Substitutions in an antibody against a Motilimonas ComEA family protein

The target is a ComEA family DNA-binding protein from Motilimonas, possibly a single domain of it: MKLRTFIAASLFAVTSMSQVALAADTATDTGATQEITAVSQQVININTATEGELTKIKGVGEKKSKAIIAYRKEIGQFKNVDQLLEVDGIGQSILDNNKDLLAVK

The starting antibody Fv, with heavy and light chains each numbered sequentially, is: VH: QVQLVQSGAEVKKPGSSVKVSCKTSGGTFDLFAINWVRQAPGQGPEWMGRVAPIDGSTNYAQKFQGRITITADKSTSTAYMELSSLTSEDTAIYYCARSVLFVKSNAFHYWGQGTLVTVSS VL: QSVLTQPPSASGTPGQRVTISCSGSSSNIGGGYVNWYQHLPGTAPKLLMSSGNLRASGVPARFSGSKSGTSASLAISGLRSEDEADYYCASPDSSLREVVFGGGTKLTVL

Folding the sequences together gives this model.
Amino acid sequence: MKLRTFIAASLFAVTSMSQVALAADTATDTGATQEITAVSQQVININTATEGELTKIKGVGEKKSKAIIAYRKEIGQFKNVDQLLEVDGIGQSILDNNKDLLAVK
Amino acid sequence: QVQLVQSGAEVKKPGSSVKVSCKTSGGTFDLFAINWVRQAPGQGPEWMGRVAPIDGSTNYAQKFQGRITITADKSTSTAYMELSSLTSEDTAIYYCARSVLFVKSNAFHYWGQGTLVTVSS
Amino acid sequence: QSVLTQPPSASGTPGQRVTISCSGSSSNIGGGYVNWYQHLPGTAPKLLMSSGNLRASGVPARFSGSKSGTSASLAISGLRSEDEADYYCASPDSSLREVVFGGGTKLTVL
């Protein structure tokens, strides 16, 4: 079983969670280096993401994003990405399709 | 921070109705369901039903269908449960409890303090 | 009669491990979403575990849960006198379109 590699967003200087959400449509790579040249590959931290950032997860629209935020508030914070399976309409296929995009930190 | 505060204890006669309130504070009201659970002496808890304040939709346990009405008032962040045609078997502690809409477990992370309803002649 | 079945009582001495079982059906626990509550007399119930094994915020790690098939189990390791309480399992039930509870287990700490 391969370990997932979680890479905090490689920091281009500036921008925040909105760029993380945009990169969800273009994410392709698990082995980030500090060279800046890539099309932005950004990680969505499900504990800090806004509703808008969460809608950039493939298979997660406005309704599911609101449910994720409500659940996050109820439990305090997610301990792992698999807790998204608690949200109605989020199944294993959504997690698998976004595996390198999602983090809790 | 999230708190559910219920109305006080009630003594009722058979055949009457009771309406218990549940005021929520410390969070948003409309992304959650307010559930009602009762526990009679010596028995396990019974889920009675719920309301989703966002659209007022309800779901009632079959046992109470026709006797129960659950409502929500978003302007006051308060849910209500009314149970009619009371009998001595309805003597119980009545709890409100919050669950997150669209979360599969239906876990109740926050509970009210309970309201004792006694039905006696 | 409660839809989910629990033993009516359990006991242990301080430091021991105690388990409490919960039996249901394919329409409730079989869906994988069993929850556990601790209930001290005179207080509101408290969520301990959701979805079988997800510990609620502020609940000590000595509480754990598991599920298999149509059954679930709550385990309390390192038993303490403050663990003396009633314990209830609960689950959504897809056939009834309700939430169903066990009858409860009274845990005594000897």

All structures and binding outcomes here are computed predictions, and none is a measurement.

Problem: Is the heavy Leu31Thr variant a weaker or stronger partner for the target?

Solution: Apparently neither, in the prediction. Leu31, in CDR-H1, rests against Ala70 on a target helix, and the shorter threonine only grazes it. That small hydrophobic contact seems to contribute little. The starting design remains the current lead.

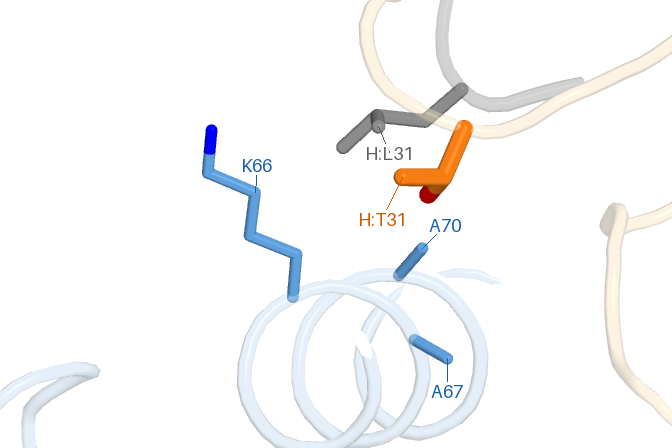
Heavy Leu31Thr beside target Lys66, Ala67 and Ala70, with the old side chain gray, the new one orange and target residues blue. Each close-up shows one of several predicted models, with close polar atoms joined by dashes; the discussion ignores those that don't recur across predictions.

Problem: With heavy Arg98Thr + Ser105Asp, is binding tightened or loosened?

Solution: Greatly loosened, by the look of the model. In the lead's CDR-H3, Arg98 forms a salt bridge with target Glu74, and Ser105 brushes target Glu86. The candidate has no reliable pose. It removes a positive charge and adds a negative one near acidic residues, but neither substitution can be blamed alone.

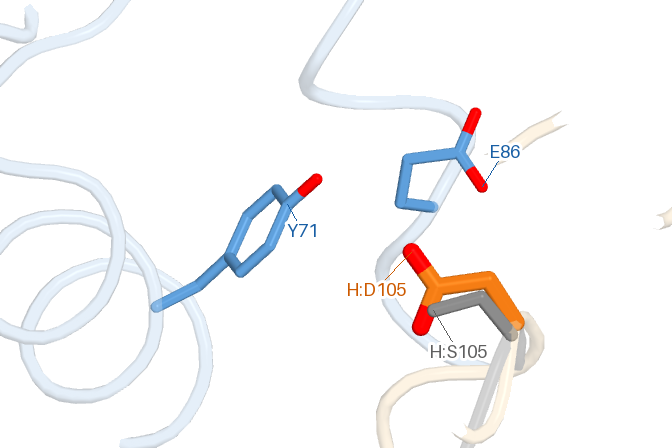
Heavy Ser105Asp with target Tyr71 and Glu86.

Problem: Could heavy Val103Tyr boost affinity for the target?

Solution: No, predicted binding falls sharply. Val103 in CDR-H3 nestles against target Tyr71 and Glu86, a space that may be too tight for an aromatic ring. The model cannot place this candidate with confidence.

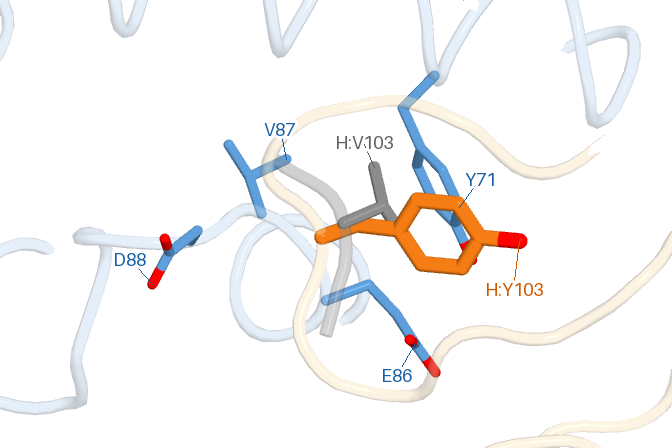
Heavy Val103Tyr with target Tyr71, Glu86, Val87 and Asp88.

Problem: Does heavy Ser105Arg make a weaker or stronger partner?

Solution: Much weaker, the prediction suggests. Serine scarcely meets target Glu86, and although arginine offers a complementary charge, no dependable pose emerges. Perhaps this part of the loop needs a small, neutral residue.

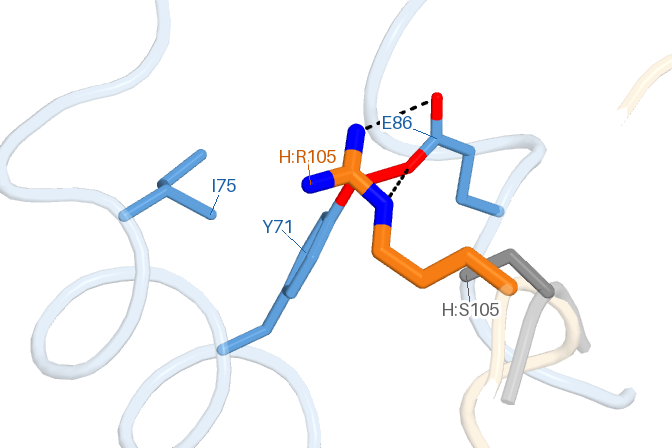
Heavy Ser105Arg with target Tyr71, Ile75 and Glu86.

Problem: With heavy Val100Trp + Phe102Asp, does binding tighten or loosen?

Solution: It loosens greatly in the model. Within CDR-H3, Val100 lies against target Ala70, Tyr71 and Glu74. Phe102 covers target Lys63 and Ala67 and makes a backbone hydrogen bond with target Asp88. The candidate's pose is uncertain. Tryptophan could crowd the helix, aspartate could repel Asp88, or both.

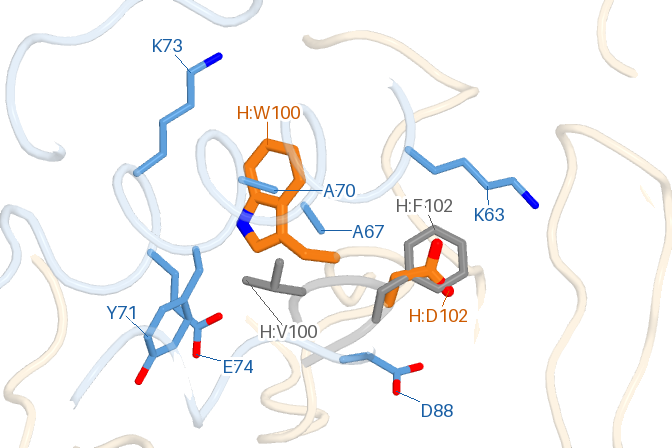
Heavy Val100Trp + Phe102Asp with target Lys63, Ala67, Ala70, Tyr71, Glu74 and Asp88.

Problem: Could heavy Arg98Pro raise affinity?

Solution: No, it likely reduces the predicted binding. The salt bridge to target Glu74 disappears, and proline makes no lasting contact. Heavy His109 gains a hydrogen bond to Glu74, but heavy Lys104 loses one to the backbone of target Ile90. Proline's constrained backbone may disturb the loop, so the lost charge need not be the cause.

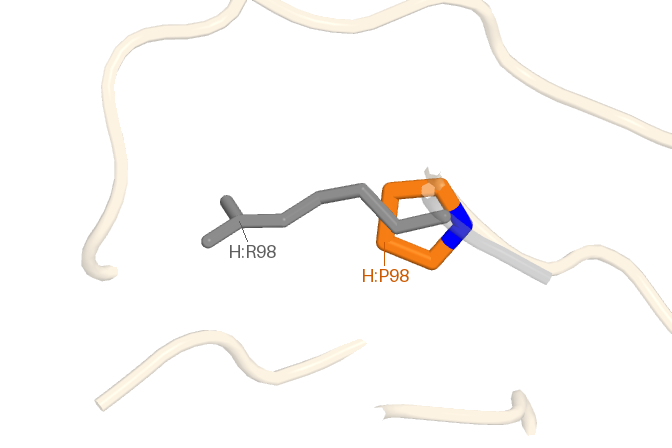
Heavy Arg98Pro, with the old binder laid onto the new pose and no target residue near enough to draw.

Problem: Is the heavy His109Asn variant a weaker or stronger partner?

Solution: Weaker, it appears from the model. His109, late in CDR-H3, leans on target Glu74 and Ile75. Asparagine keeps only Glu74, and the pose shifts. A ring probably covers this patch better than a small amide.

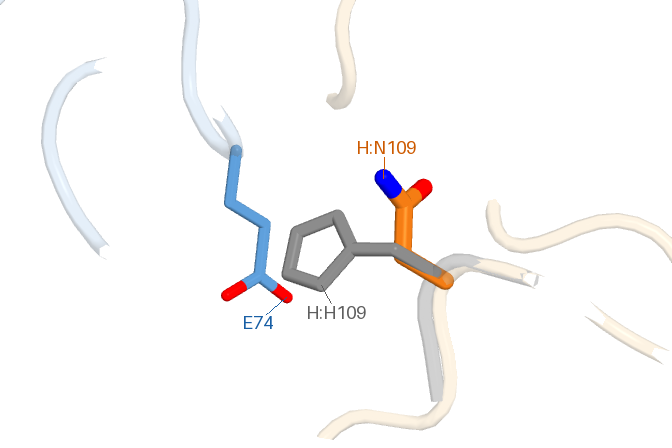
Heavy His109Asn with target Glu74, the old binder laid onto the new pose.

Problem: With heavy Val100Tyr, is binding tightened or loosened?

Solution: Predicted binding is greatly loosened. Valine's fit against target Ala70, Tyr71 and Glu74 gives way to an unreliable pose. This time the substitution stands alone, which suggests that position 100 has no room for a large aromatic.

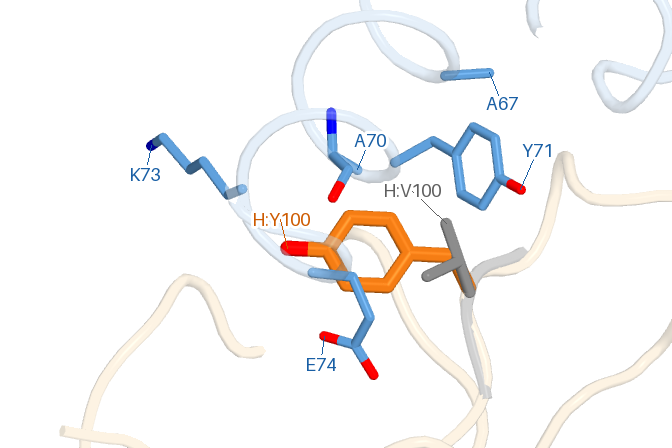
Heavy Val100Tyr, laid onto the lead's pose, with target Ala67, Ala70, Tyr71, Lys73 and Glu74.

Problem: Could heavy Leu31Tyr boost affinity?

Solution: Yes, it likely boosts binding in the model. Where leucine touches target Ala70, tyrosine reaches target Lys66, a turn earlier on the helix. Its ring suits lysine's long hydrocarbon stem, and its hydroxyl can hydrogen-bond, a reach that threonine lacks. This candidate becomes the current lead.

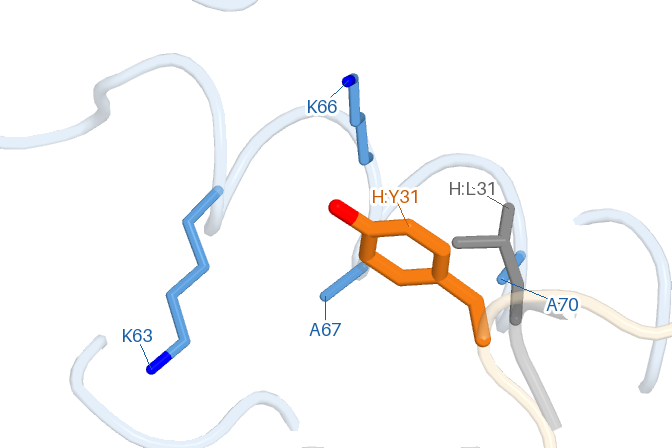
Heavy Leu31Tyr with target Lys63, Lys66, Ala67 and Ala70.

Problem: Does heavy Phe102Gly + His109Tyr make a weaker or stronger partner?

Solution: Stronger, by prediction. Glycine gives up phenylalanine's contacts with target Lys63 and Ala67 but keeps the backbone hydrogen bond to target Asp88. Tyr109 covers target Glu74 and Ile75, whereas histidine in the lead reaches only Glu74. Light Arg55 loses a backbone hydrogen bond to target Lys79. A more flexible loop or a broader ring could explain the gain, and the two cannot be separated. Both substitutions join the current lead.

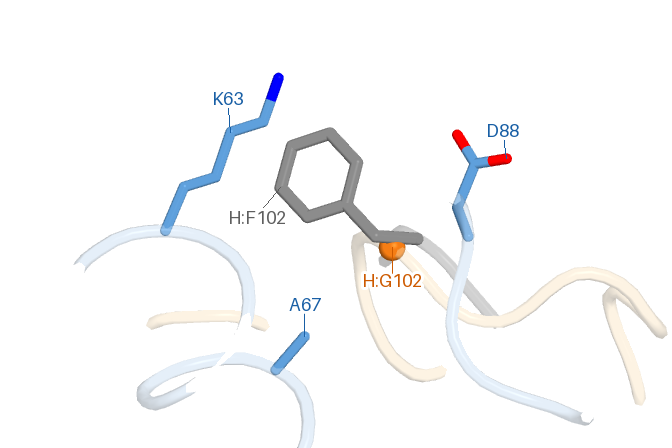
Heavy Phe102Gly with target Lys63, Ala67 and Asp88.

Problem: With heavy Tyr109Arg, does binding tighten or loosen?

Solution: It loosens, by the look of the prediction. Arginine still touches target Glu74 and Ile75 and even adds a salt bridge to Glu74, so the contacts do not explain the decline. As with asparagine, the missing ring may matter. Tyr109 stays.

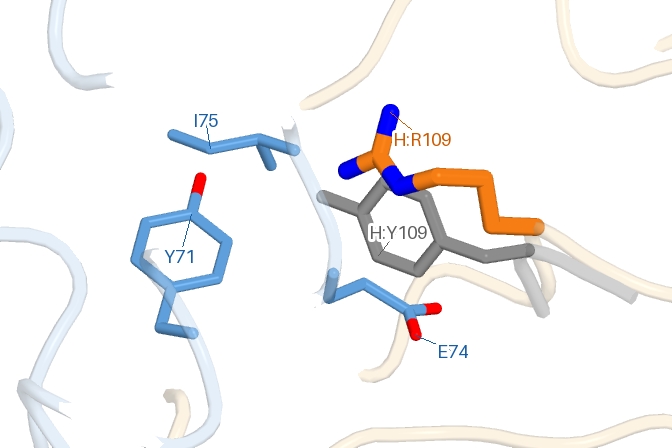
Heavy Tyr109Arg with target Tyr71, Glu74 and Ile75.

Problem: Could heavy Lys104Gly raise affinity?

Solution: No, modelled binding drops steeply. Lys104 in CDR-H3 lies along target Glu86, Val87 and Asp88 and hydrogen-bonds to the backbone of target Leu85 and Ile90. Glycine keeps a backbone bond to Glu86 and adds one to Asp88, but loses everything the side chain supplies. Lysine's amine probably anchors the antibody among the carbonyls where the target's helix turns into a loop.

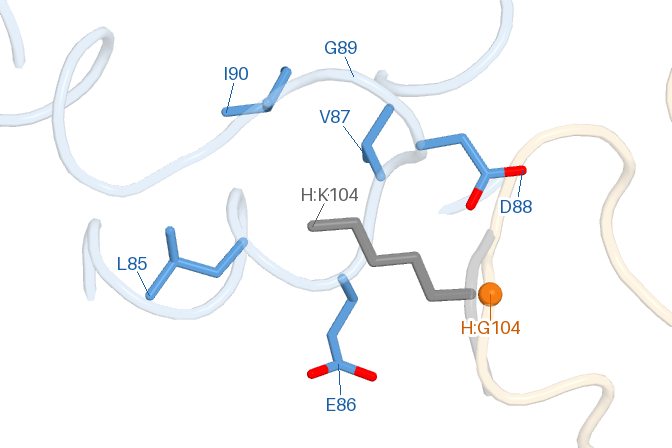
Heavy Lys104Gly with target Leu85, Glu86, Val87, Asp88, Gly89 and Ile90.

Problem: Is the heavy Arg98Gly + Leu101Val variant a weaker or stronger partner?

Solution: Seemingly neither, as computed. Glycine drops the salt bridge to target Glu74, while position 101 in CDR-H3 skims target Ala67 with either residue. Heavy Tyr110 gains a hydrogen bond to Glu74, heavy Tyr31 trades target Lys66 for Ala70, and heavy Phe32 leaves Ala70. The salt bridge thus looks replaceable, at least in this pairing. The current lead is unchanged.

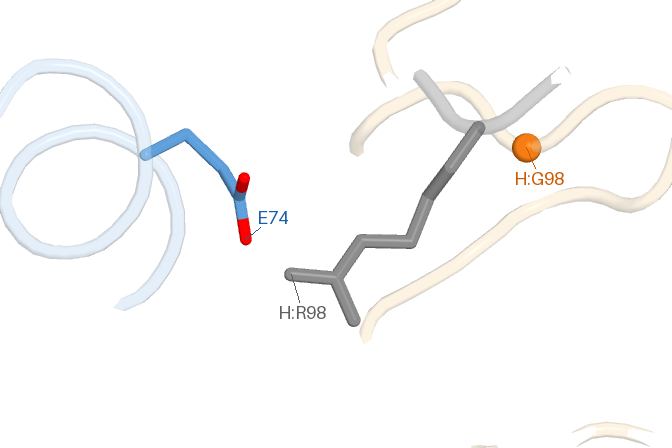
Heavy Arg98Gly with target Glu74.

Problem: With heavy Val103Asn, is binding tightened or loosened?

Solution: Greatly loosened, the model indicates. Asparagine keeps valine's contacts with target Tyr71 and Glu86 and adds a hydrogen bond to the Glu86 backbone, while heavy Lys104 gains contact with target Leu85. These gains leave the result unexplained. One possibility is that burying a polar amide here costs more than the new bond repays.

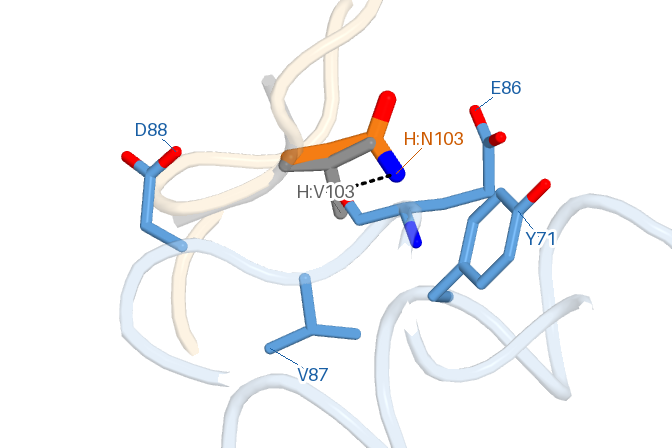
Heavy Val103Asn with target Tyr71, Glu86, Val87 and Asp88.

Problem: Could heavy Val100Pro boost affinity?

Solution: Yes, binding is predicted to improve. Proline retains target Ala70 and Glu74 and lets go of Tyr71, while heavy Phe32 gains contact with target Lys73. Unlike the aromatics tried here, proline is compact, and it may hold CDR-H3 in a suitable shape. This candidate becomes the current lead.

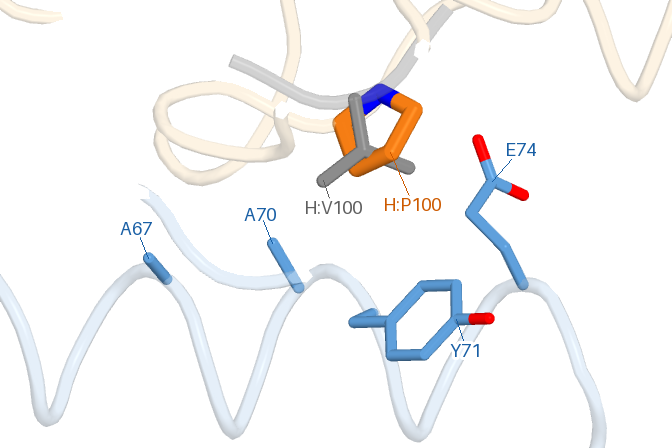
Heavy Val100Pro with target Ala67, Ala70, Tyr71 and Glu74.

Problem: Does light Ser51Arg make a weaker or stronger partner?

Solution: Weaker, it appears from the prediction. Ser51 in CDR-L2 hydrogen-bonds to target Glu86. Arginine lies against that glutamate and forms a salt bridge, but light Leu54 loses its own contact with it. The longer side chain may displace its neighbor, so serine is kept.

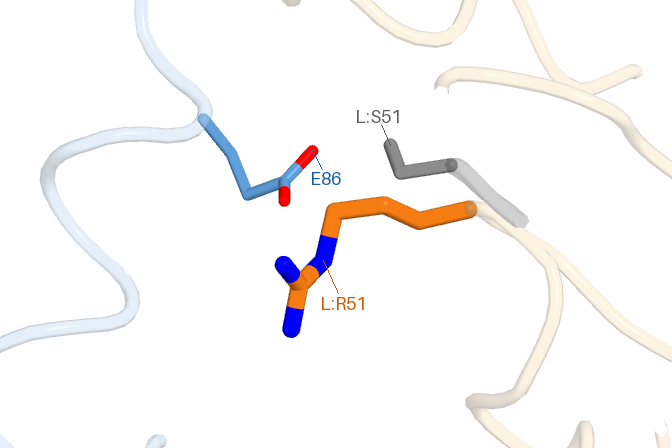
Light Ser51Arg with target Glu86.

Problem: With light Tyr33Lys, does binding tighten or loosen?

Solution: Seemingly neither, in the model. Tyr33 in CDR-L1 only just reaches target Glu86, whereas lysine forms a salt bridge with it. The attraction may merely offset the cost of taking both charges partly out of water. The current lead keeps tyrosine.

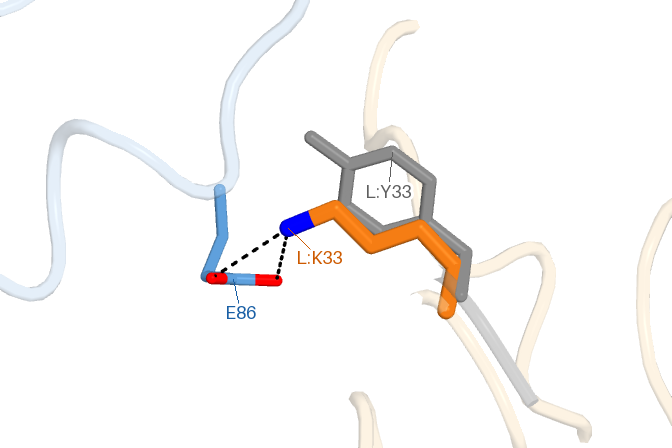
Light Tyr33Lys with target Glu86.

Problem: Could heavy Leu101Val + Val103Tyr raise affinity?

Solution: No, expected binding falls sharply. Either residue at 101 grazes target Ala67 and Ala70, and Tyr103 meets target Tyr71 and Glu86 as valine does, so the contacts offer no explanation. Val103Tyr is the likelier cause, since it also fares badly alone in the starting design. Neither substitution is kept.

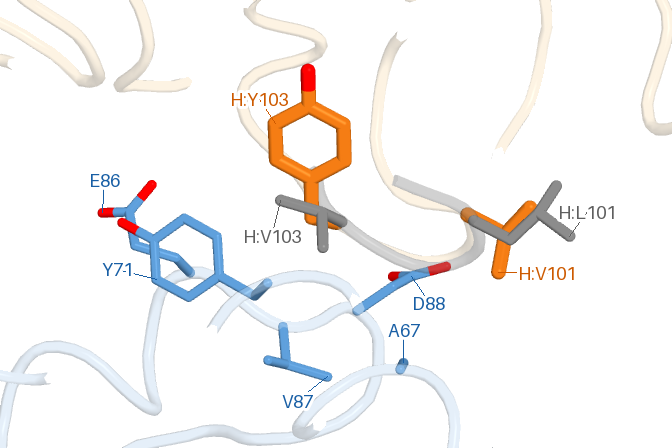
Heavy Leu101Val + Val103Tyr with target Ala67, Tyr71, Glu86, Val87 and Asp88.

The best design carries heavy Leu31Tyr + Val100Pro + Phe102Gly + His109Tyr. It is predicted to bind far better than the start, with a confidently modelled interface.

Its sequence is: VH: QVQLVQSGAEVKKPGSSVKVSCKTSGGTFDYFAINWVRQAPGQGPEWMGRVAPIDGSTNYAQKFQGRITITADKSTSTAYMELSSLTSEDTAIYYCARSPLGVKSNAFYYWGQGTLVTVSS VL: QSVLTQPPSASGTPGQRVTISCSGSSSNIGGGYVNWYQHLPGTAPKLLMSSGNLRASGVPARFSGSKSGTSASLAISGLRSEDEADYYCASPDSSLREVVFGGGTKLTVL

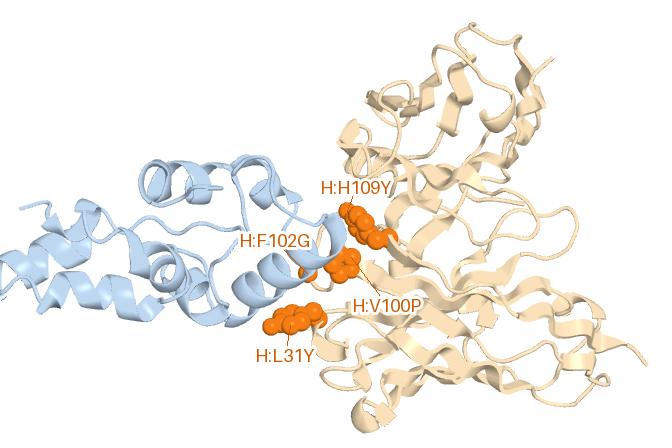
The final complex, with the target pale blue, the antibody pale orange and side chains that differ from the start as orange spheres.

The predictions favor a binder that holds both the target's Lys66 to Ile75 helix and its Leu85 to Ile90 stretch. Along the helix they favor aromatics at the edges and a compact residue between them. In the final model, heavy Tyr31 spans target Lys66, Ile69, Ala70 and Lys73 and hydrogen-bonds to Glu51. Heavy Phe32, Tyr109 and Tyr110 gather around target Glu74, and heavy Pro100 sits close against the helix. Heavy Arg98 pairs with Glu74, though it seems replaceable.

At the second stretch, the predictions favor lysine at heavy 104 to reach the target's backbone and small, hydrophobic valine at heavy 103. Heavy 102 can bond to target Asp88 without any side chain, and serine suits both heavy 105 and light 51.

They disfavor large aromatics at heavy 100 and 103, a polar amide at 103, proline at 98, arginine at 105 and the loss of the ring at 109. New salt bridges to target Glu74 or Glu86 bring no predicted gain, so fit appears to matter more here than added charge.